Fitting a minibinder to a Rhodopirellula baltica sigma factor

The surface this binder covers is made of several helices and their connecting loops, with hydrophobic side chains lying among charged ones. It belongs to an ECF-like RNA polymerase sigma-70 protein from Rhodopirellula baltica. All structures here are predicted, and every change in binding is computed from them rather than measured.

Target sequence: MEDANQHDPATLEKLPEGEFMRLFIKHEPALRAFARSILPDWQLVDDTLQEASVTMWEKLGQLHDQAGFLPWAKVIVRFKCLSAVDKLRRDRHVLSQQVLELIADEAETMDADEIVAIRSALAVCLTQFTPPHRELLLAPYAGDGRVKQIADRGSKSVNALYKLLGRLRQRLASCIRGQLEPEMS

Starting binder: MSEEERRLKRRLRGFSDEDLRDARIFAAIGISVFSDDDDESGGGSRRRRRRRRRFFKMLLALVEEVLDSR

Structure prediction before any mutation:
Amino acid sequence: MEDANQHDPATLEKLPEGEFMRLFIKHEPALRAFARSILPDWQLVDDTLQEASVTMWEKLGQLHDQAGFLPWAKVIVRFKCLSAVDKLRRDRHVLSQQVLELIADEAETMDADEIVAIRSALAVCLTQFTPPHRELLLAPYAGDGRVKQIADRGSKSVNALYKLLGRLRQRLASCIRGQLEPEMS
Amino acid sequence: MSEEERRLKRRLRGFSDEDLRDARIFAAIGISVFSDDDDESGGGSRRRRRRRRRFFKMLLALVEEVLDSR
Repeated sequence: MEDANQHDPATLEKLPEGEFMRLFIKHEPALRAFARSILPDWQLVDDTLQEASVTMWEKLGQLHDQAGFLPWAKVIVRFKCLSAVDKLRRDRHVLSQQVLELIADEAETMDADEIVAIRSALAVCLTQFTPPHRELLLAPYAGDGRVKQIADRGSKSVNALYKLLGRLRQRLASCIRGQLEPEMS
Repeated sequence: MSEEERRLKRRLRGFSDEDLRDARIFAAIGISVFSDDDDESGGGSRRRRRRRRRFFKMLLALVEEVLDSR
């Protein structure tokens, strides 16, 4: 019977399981700094690195030697950071940058810079509202009776909420137009 | 259907339901923001607002159509 322990084309060096923790601890300060360059706060950095470490453990077989650890780990961390940024934007019900760019690539009625500027202004302006007001601003287009749910939770009539919504929309529109107005050709 | 509409619709069909719902919200806000009650701006500003509103109305209609087909 053939010898199954012959080395074929791959010069594969398998890291011992114990070496992962040592390498991760050694490189953690660099990975934290890298993640912070993408993410807005240290709580999210720590949460994201925790998720990334699970993925690194699952994919450890991709790593052929210890010298490649940091570049390899940064690829995983970057992917997790971009995913976390995407989730932050979804929690605010603001279209992700990646999806926005796909829409902008196909648009002709508005150029891509204009579409991106409008989305950026929206993101900035929404930060000027309280979380309940942001929820109400987005509610009519959630498609699931969200305005009624908000009314029921707050012991307010739907009519009272639509009056408030009108005022909030005017504030949002003013903010967005103000962000866009200082353009010069 | 314009060529822009055809390209956008094809792209939107590749979106997840979550991304389509986010695009619906973005389009709806765009319509509201550029629904201009005040015409005191110069003609260029009003023309720009109308063009933006038209784009967002088109985007909303396409997103709704794709969601309804799922």

The binder has 70 residues in three helices, and every residue numbered above 70 in this text is the target's. Each round edits the parent sequence, meaning the best design so far.

In round 1, the Ile25Phe+Gly30Met change is predicted to help binding. Both positions lie in binder helix 2. Phe25 keeps the isoleucine's contacts with target Leu138 and Tyr141 and trades His93 for Leu122, while Met30 reaches Ile118 where glycine had no steady partner. Larger nonpolar side chains plausibly fill this hydrophobic surface better, though neither edit can be credited alone. Both enter the parent sequence.

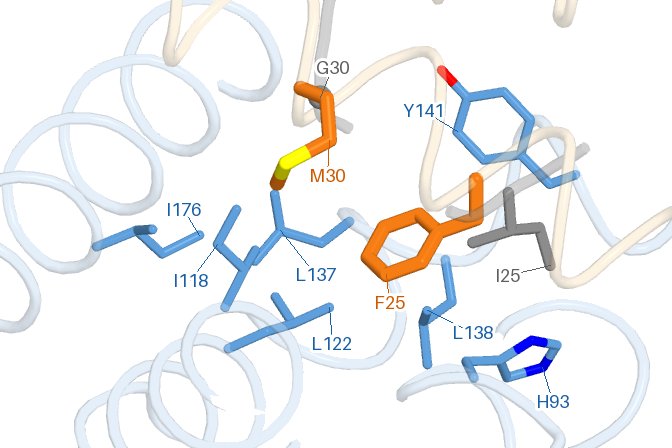
Ile25Phe+Gly30Met, with old side chains in gray, new ones in orange, and target residues including Ile118, Leu122, Leu138 and Tyr141 in blue. Dashes in these pictures mark polar contacts in a single prediction; some don't hold up in repeat predictions, and the text doesn't count them.

In round 2, the Arg48Tyr+Phe55Tyr variant is modelled as binding the target worse. In helix 3, Arg48 only grazes target Thr109, whereas Tyr48 hydrogen-bonds to Glu114. Tyr55 stays against Ala107 but loses the phenylalanine's contact with Glu106. Poorer packing may outweigh the new hydrogen bond, and the parent sequence stands.

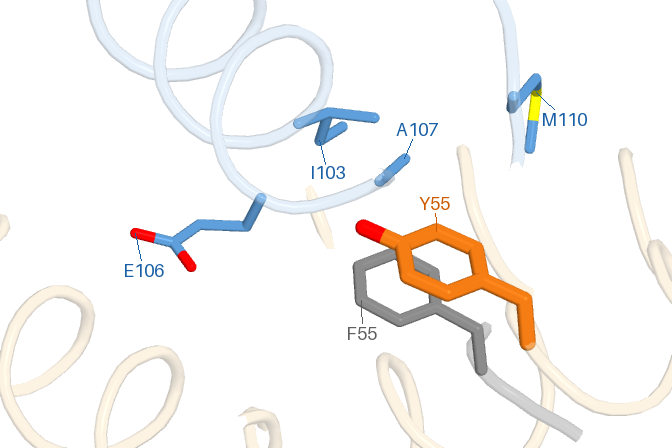
Phe55Tyr beside target Ile103, Glu106, Ala107 and Met110.

Round 3's Arg11Tyr+Val33Glu variant binds the target far worse, going by the prediction. In the parent sequence, Arg11 forms salt bridges with target Asp105 and Glu106, and Val33 nestles against Ala173 and Ile176. The variant cannot be placed reliably, so its contacts are unknown. Pushing a charge into the valine's nonpolar site is one plausible cause. Neither edit is kept.

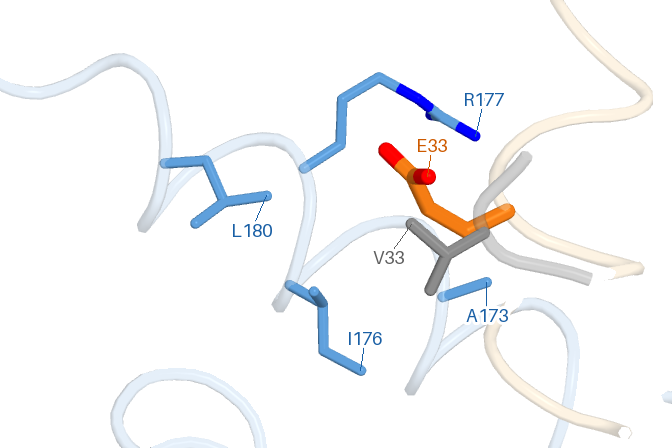
Val33Glu among target Ala173, Ile176, Arg177 and Leu180.

Swap in Leu8Val+Ala27Ser for round 4 and the design ends up a stronger predicted binder. Val8, in helix 1, touches target Leu102 and Glu106 just as leucine does, and position 27 has no lasting contact either way. Binder Phe55 gains a contact with Ile103, which could reflect a small resettling, but the edited residues' own contacts do not explain the gain. Both edits carry forward.

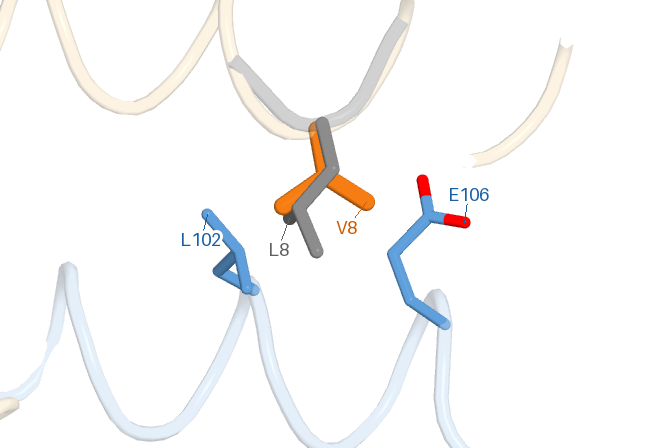
Leu8Val next to target Leu102 and Glu106.

Applied to the parent sequence in round 5, Phe26Tyr+Arg52Lys is computed to disfavor binding. Tyr26 meets the same target residues as phenylalanine (Leu95, Ile103, Ile118 and Leu122), but brings a hydroxyl into that oily setting. Lys52 keeps the salt bridge to Glu114 yet lacks arginine's hydrogen bond to the Thr109 backbone. Either difference could be costly, and both edits are dropped.

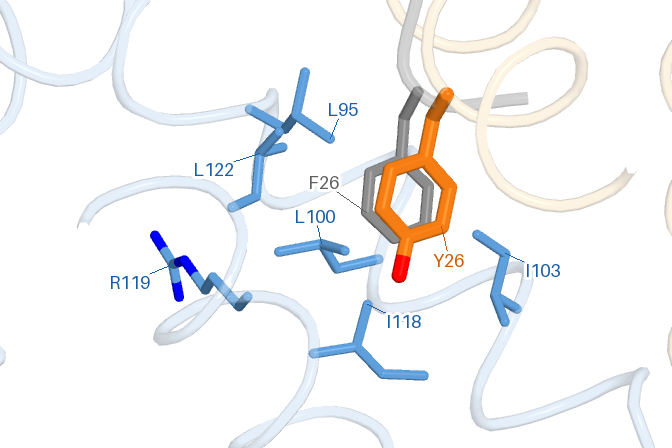
Phe26Tyr with target residues including Leu95, Ile103, Ile118 and Leu122.

In round 6, the Arg11Ala+Arg24Met+Ser32Asp+Arg51Gln change is about neutral for predicted binding. Ala11 gives up the salt bridges to target Asp105 and Glu106, Met24 loses a hydrogen bond to the Tyr141 backbone, and Gln51 still rests on Thr109. In return, Asp32 pairs with Arg169, which also hydrogen-bonds to the backbone of binder Ala28. Gains and losses may cancel. The parent sequence is unchanged.

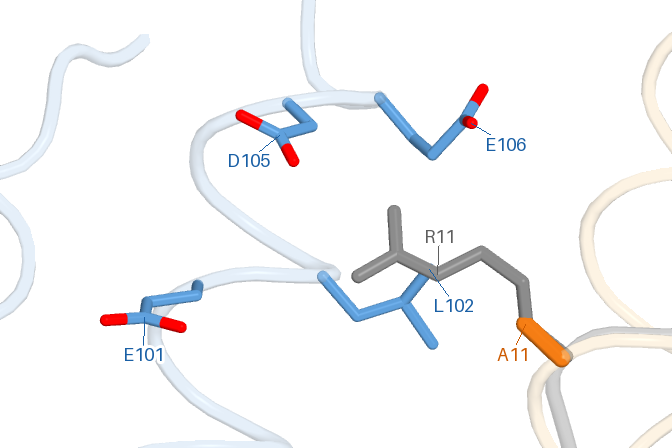
Arg11Ala facing target Glu101, Leu102, Asp105 and Glu106.

The Val8Asn+Arg52Tyr variant of round 7 is expected to bind the target far worse. Polar Asn8 loses the contact with target Leu102. Tyr52 retains only Met110, giving up arginine's hold on Thr109 and its salt bridge to Glu114, which a neutral ring cannot replace. Helices 1 and 3 probably both lose grip, and the edits are set aside.

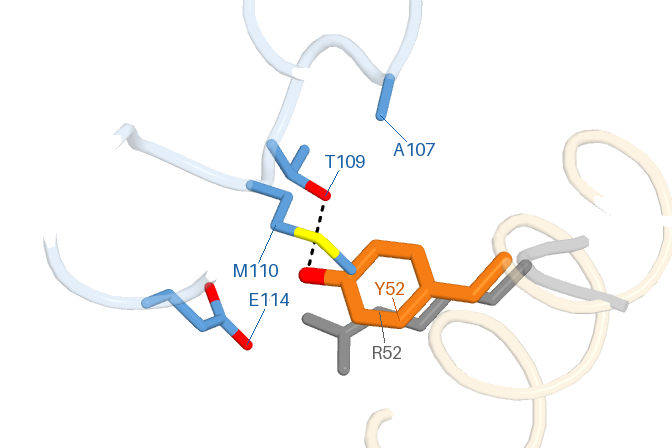
Arg52Tyr near target Ala107, Thr109, Met110 and Glu114.

In round 8, the Leu12Phe+Arg52Pro+Phe55Ile+Phe56Asp variant binds far worse, according to the model. No trustworthy arrangement of the complex emerges. In the parent sequence, Leu12 touches target Leu102, Arg52 pairs with Glu114, and both phenylalanines cover Ile103. Proline may distort helix 3, and aspartate would face a hydrophobic patch, but the causes cannot be separated. Nothing carries forward.

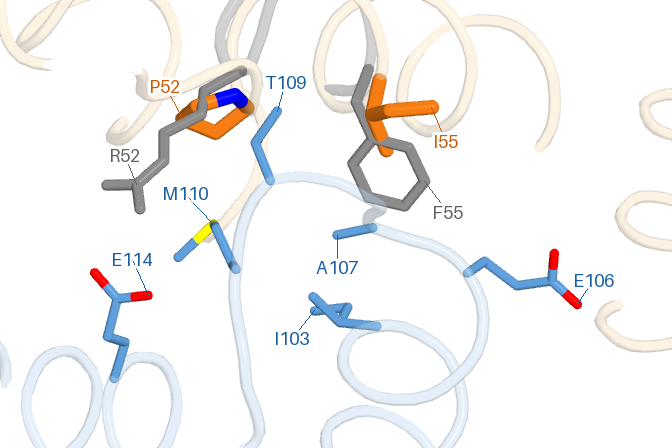
Phe55Ile+Arg52Pro, with the variant laid onto the earlier design's pose, near target Ile103, Ala107, Met110 and Glu114.

Swap in Arg7Pro+Phe56Arg for round 9 and the result is a far weaker predicted binder. The edits remove the arginine that pairs with target Glu106 and the ring that lies on Ile103 and Met110. The variant's position is too uncertain to read new contacts from. A proline in helix 1 and a charge against nonpolar side chains are both likely liabilities, and the parent sequence stays.

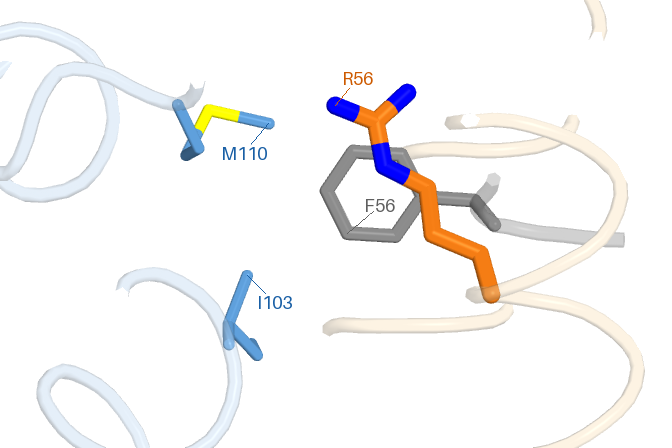
Phe56Arg beside target Ile103 and Met110.

Applied in round 10, Arg7Ala+Phe56Tyr strongly disfavors modelled binding. Ala7 loses the salt bridge to target Glu106, and binder Glu4 now sits near the similarly charged Glu108. Tyr56 still touches Ile103 and Met110, though its hydroxyl may suit them poorly. Because positions 7 and 56 again change together, their shares of the loss are unknown. Both edits are discarded.

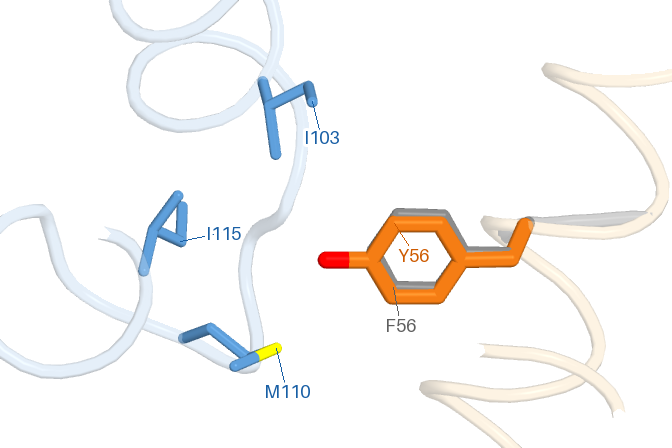
Phe56Tyr with target Ile103, Met110 and Ile115.

In round 11, the Ser35Glu+Leu59Arg change is predicted to hurt binding badly. Ser35, in a loop, just brushes target Arg177, and Glu35 finds no steady partner. In helix 3, Leu59 lies on Ile103, whereas Arg59 turns to Leu102. Binder Arg7 and Arg11 also lose their salt bridges to Glu106, suggesting that the new arginine disturbs helix 1. Neither edit is retained.

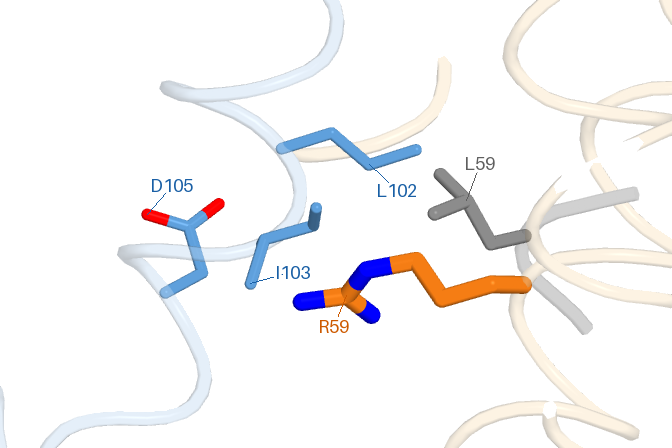
Leu59Arg near target Leu102, Ile103 and Asp105.

Round 12's Glu4Gln+Lys9Leu+Ser32Asp+Arg51Ser variant is computed to bind the target better. Glu4 holds a negative charge near target Glu106, while neutral Gln4 hydrogen-bonds to that residue's side chain and backbone. Asp32 again pairs with Arg169. Position 9 makes no steady contact before or after, and Ser51 largely lets go of Thr109. Better charge matching is a reasonable explanation, although no edit is isolated and Asp32 also appears in the neutral round 6. All four join the parent sequence.

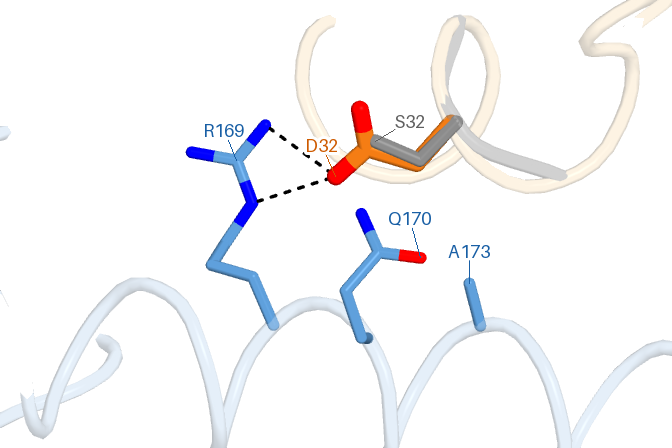
Ser32Asp beside target Arg169, Gln170 and Ala173.

In round 13, the Gln4Leu+Val33Leu variant binds about equally well, as modelled. Leu4 replaces the hydrogen bonds to target Glu106 with simple packing. Leu33 leaves Ala173, keeps Ile176 and the backbone hydrogen bond to Arg177, and reaches Ile118. This suggests that position 33 tolerates a larger nonpolar residue, and that shedding the charge at position 4 may matter more than hydrogen bonding. The parent sequence is retained.

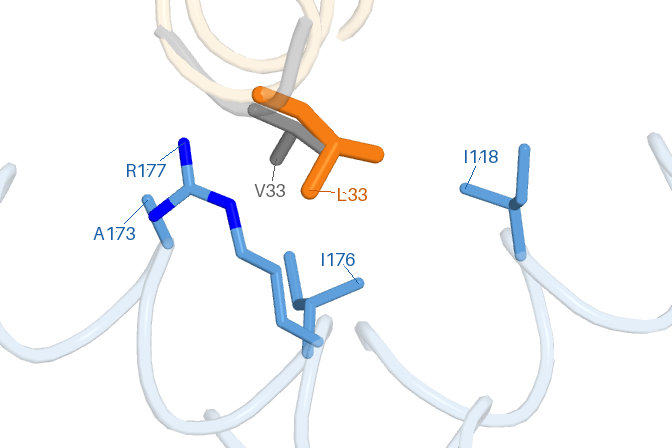
Val33Leu among target Ile118, Ala173, Ile176 and Arg177.

Swap in Asp22Glu+Phe26Leu for round 14 and the binder is expected to end up weaker. The longer Glu22 settles against target Leu95 and hydrogen-bonds to the Ser96 backbone. Leu26, however, keeps only Leu95, losing the ring's reach to Ile103, Ile118 and Leu122. Leucine is hydrophobic but seems too small to span this site. The edits are not adopted.

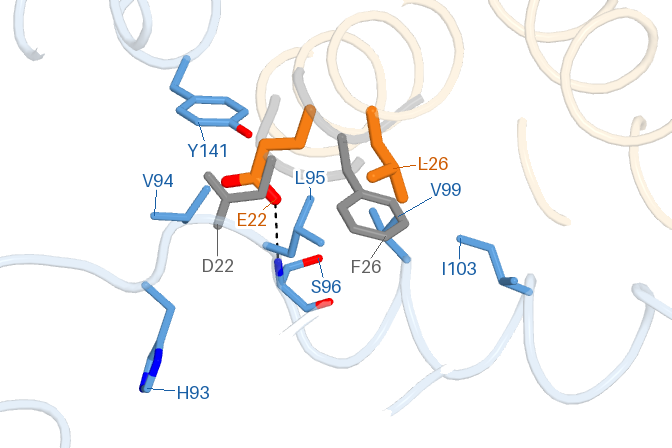
Asp22Glu+Phe26Leu with target residues including Leu95, Ser96, Val99 and Ile103.

Applied to the parent sequence in round 15, Leu12Lys+Arg21Phe heavily disfavors predicted binding. Phe21 keeps the contact with target Ala142 and removes a positive charge near Arg92, which looks helpful. But Lys12 loses Leu102, and binder Gln4 and Arg7 lose their polar bonds to Glu106. Leucine at position 12 may help seat helix 1 as a whole. Neither edit is kept.

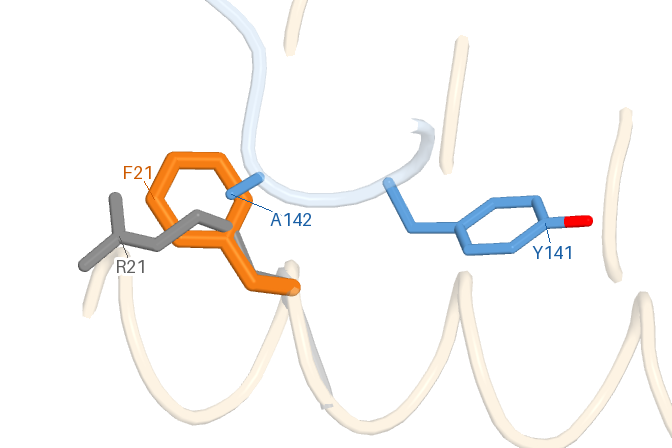
Arg21Phe near target Tyr141 and Ala142, with the old binder laid onto the new pose.

The best design overall comes from round 12 and is predicted to bind far better than the start, with a confidently modelled interface. It carries Glu4Gln+Leu8Val+Lys9Leu+Ile25Phe+Ala27Ser+Gly30Met+Ser32Asp+Arg51Ser.

Final binder: MSEQERRVLRRLRGFSDEDLRDARFFSAIMIDVFSDDDDESGGGSRRRRRSRRRFFKMLLALVEEVLDSR

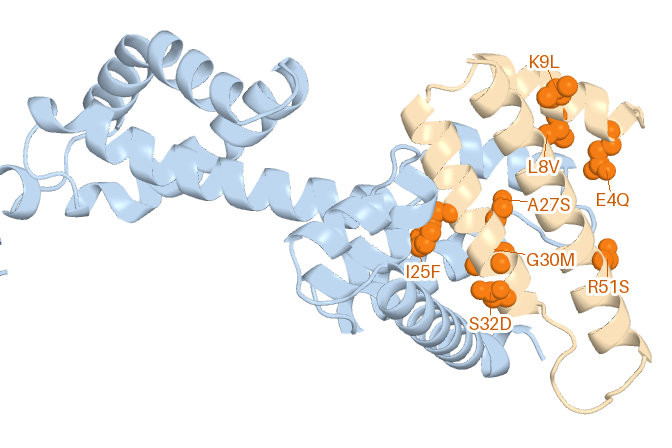
The whole final complex, with the target in pale blue, the binder in pale orange, and side chains that differ from the start as orange spheres.

As far as grouped edits can show, the predictions favor a well-filled hydrophobic center. In binder helix 2, that means Phe25 against target Leu122, Leu138 and Tyr141, Phe26 among Leu95, Ile103 and Ile118, Met30 on Ile118, and valine or leucine at position 33 on Ile176. In helix 3, Phe55, Phe56 and Leu59 cover target Ile103, and in helix 1, nonpolar Val8 and Leu12 cover Leu102.

Around that center, the predictions favor complementary polar groups: binder Arg7 for target Glu106, Arg52 for Glu114 and the Thr109 backbone, Asp32 for Arg169, and an uncharged residue at position 4. They go against variants that put charged or polar side chains at the hydrophobic positions, replace the contacting phenylalanines with tyrosine or something smaller, or bring proline into the helices.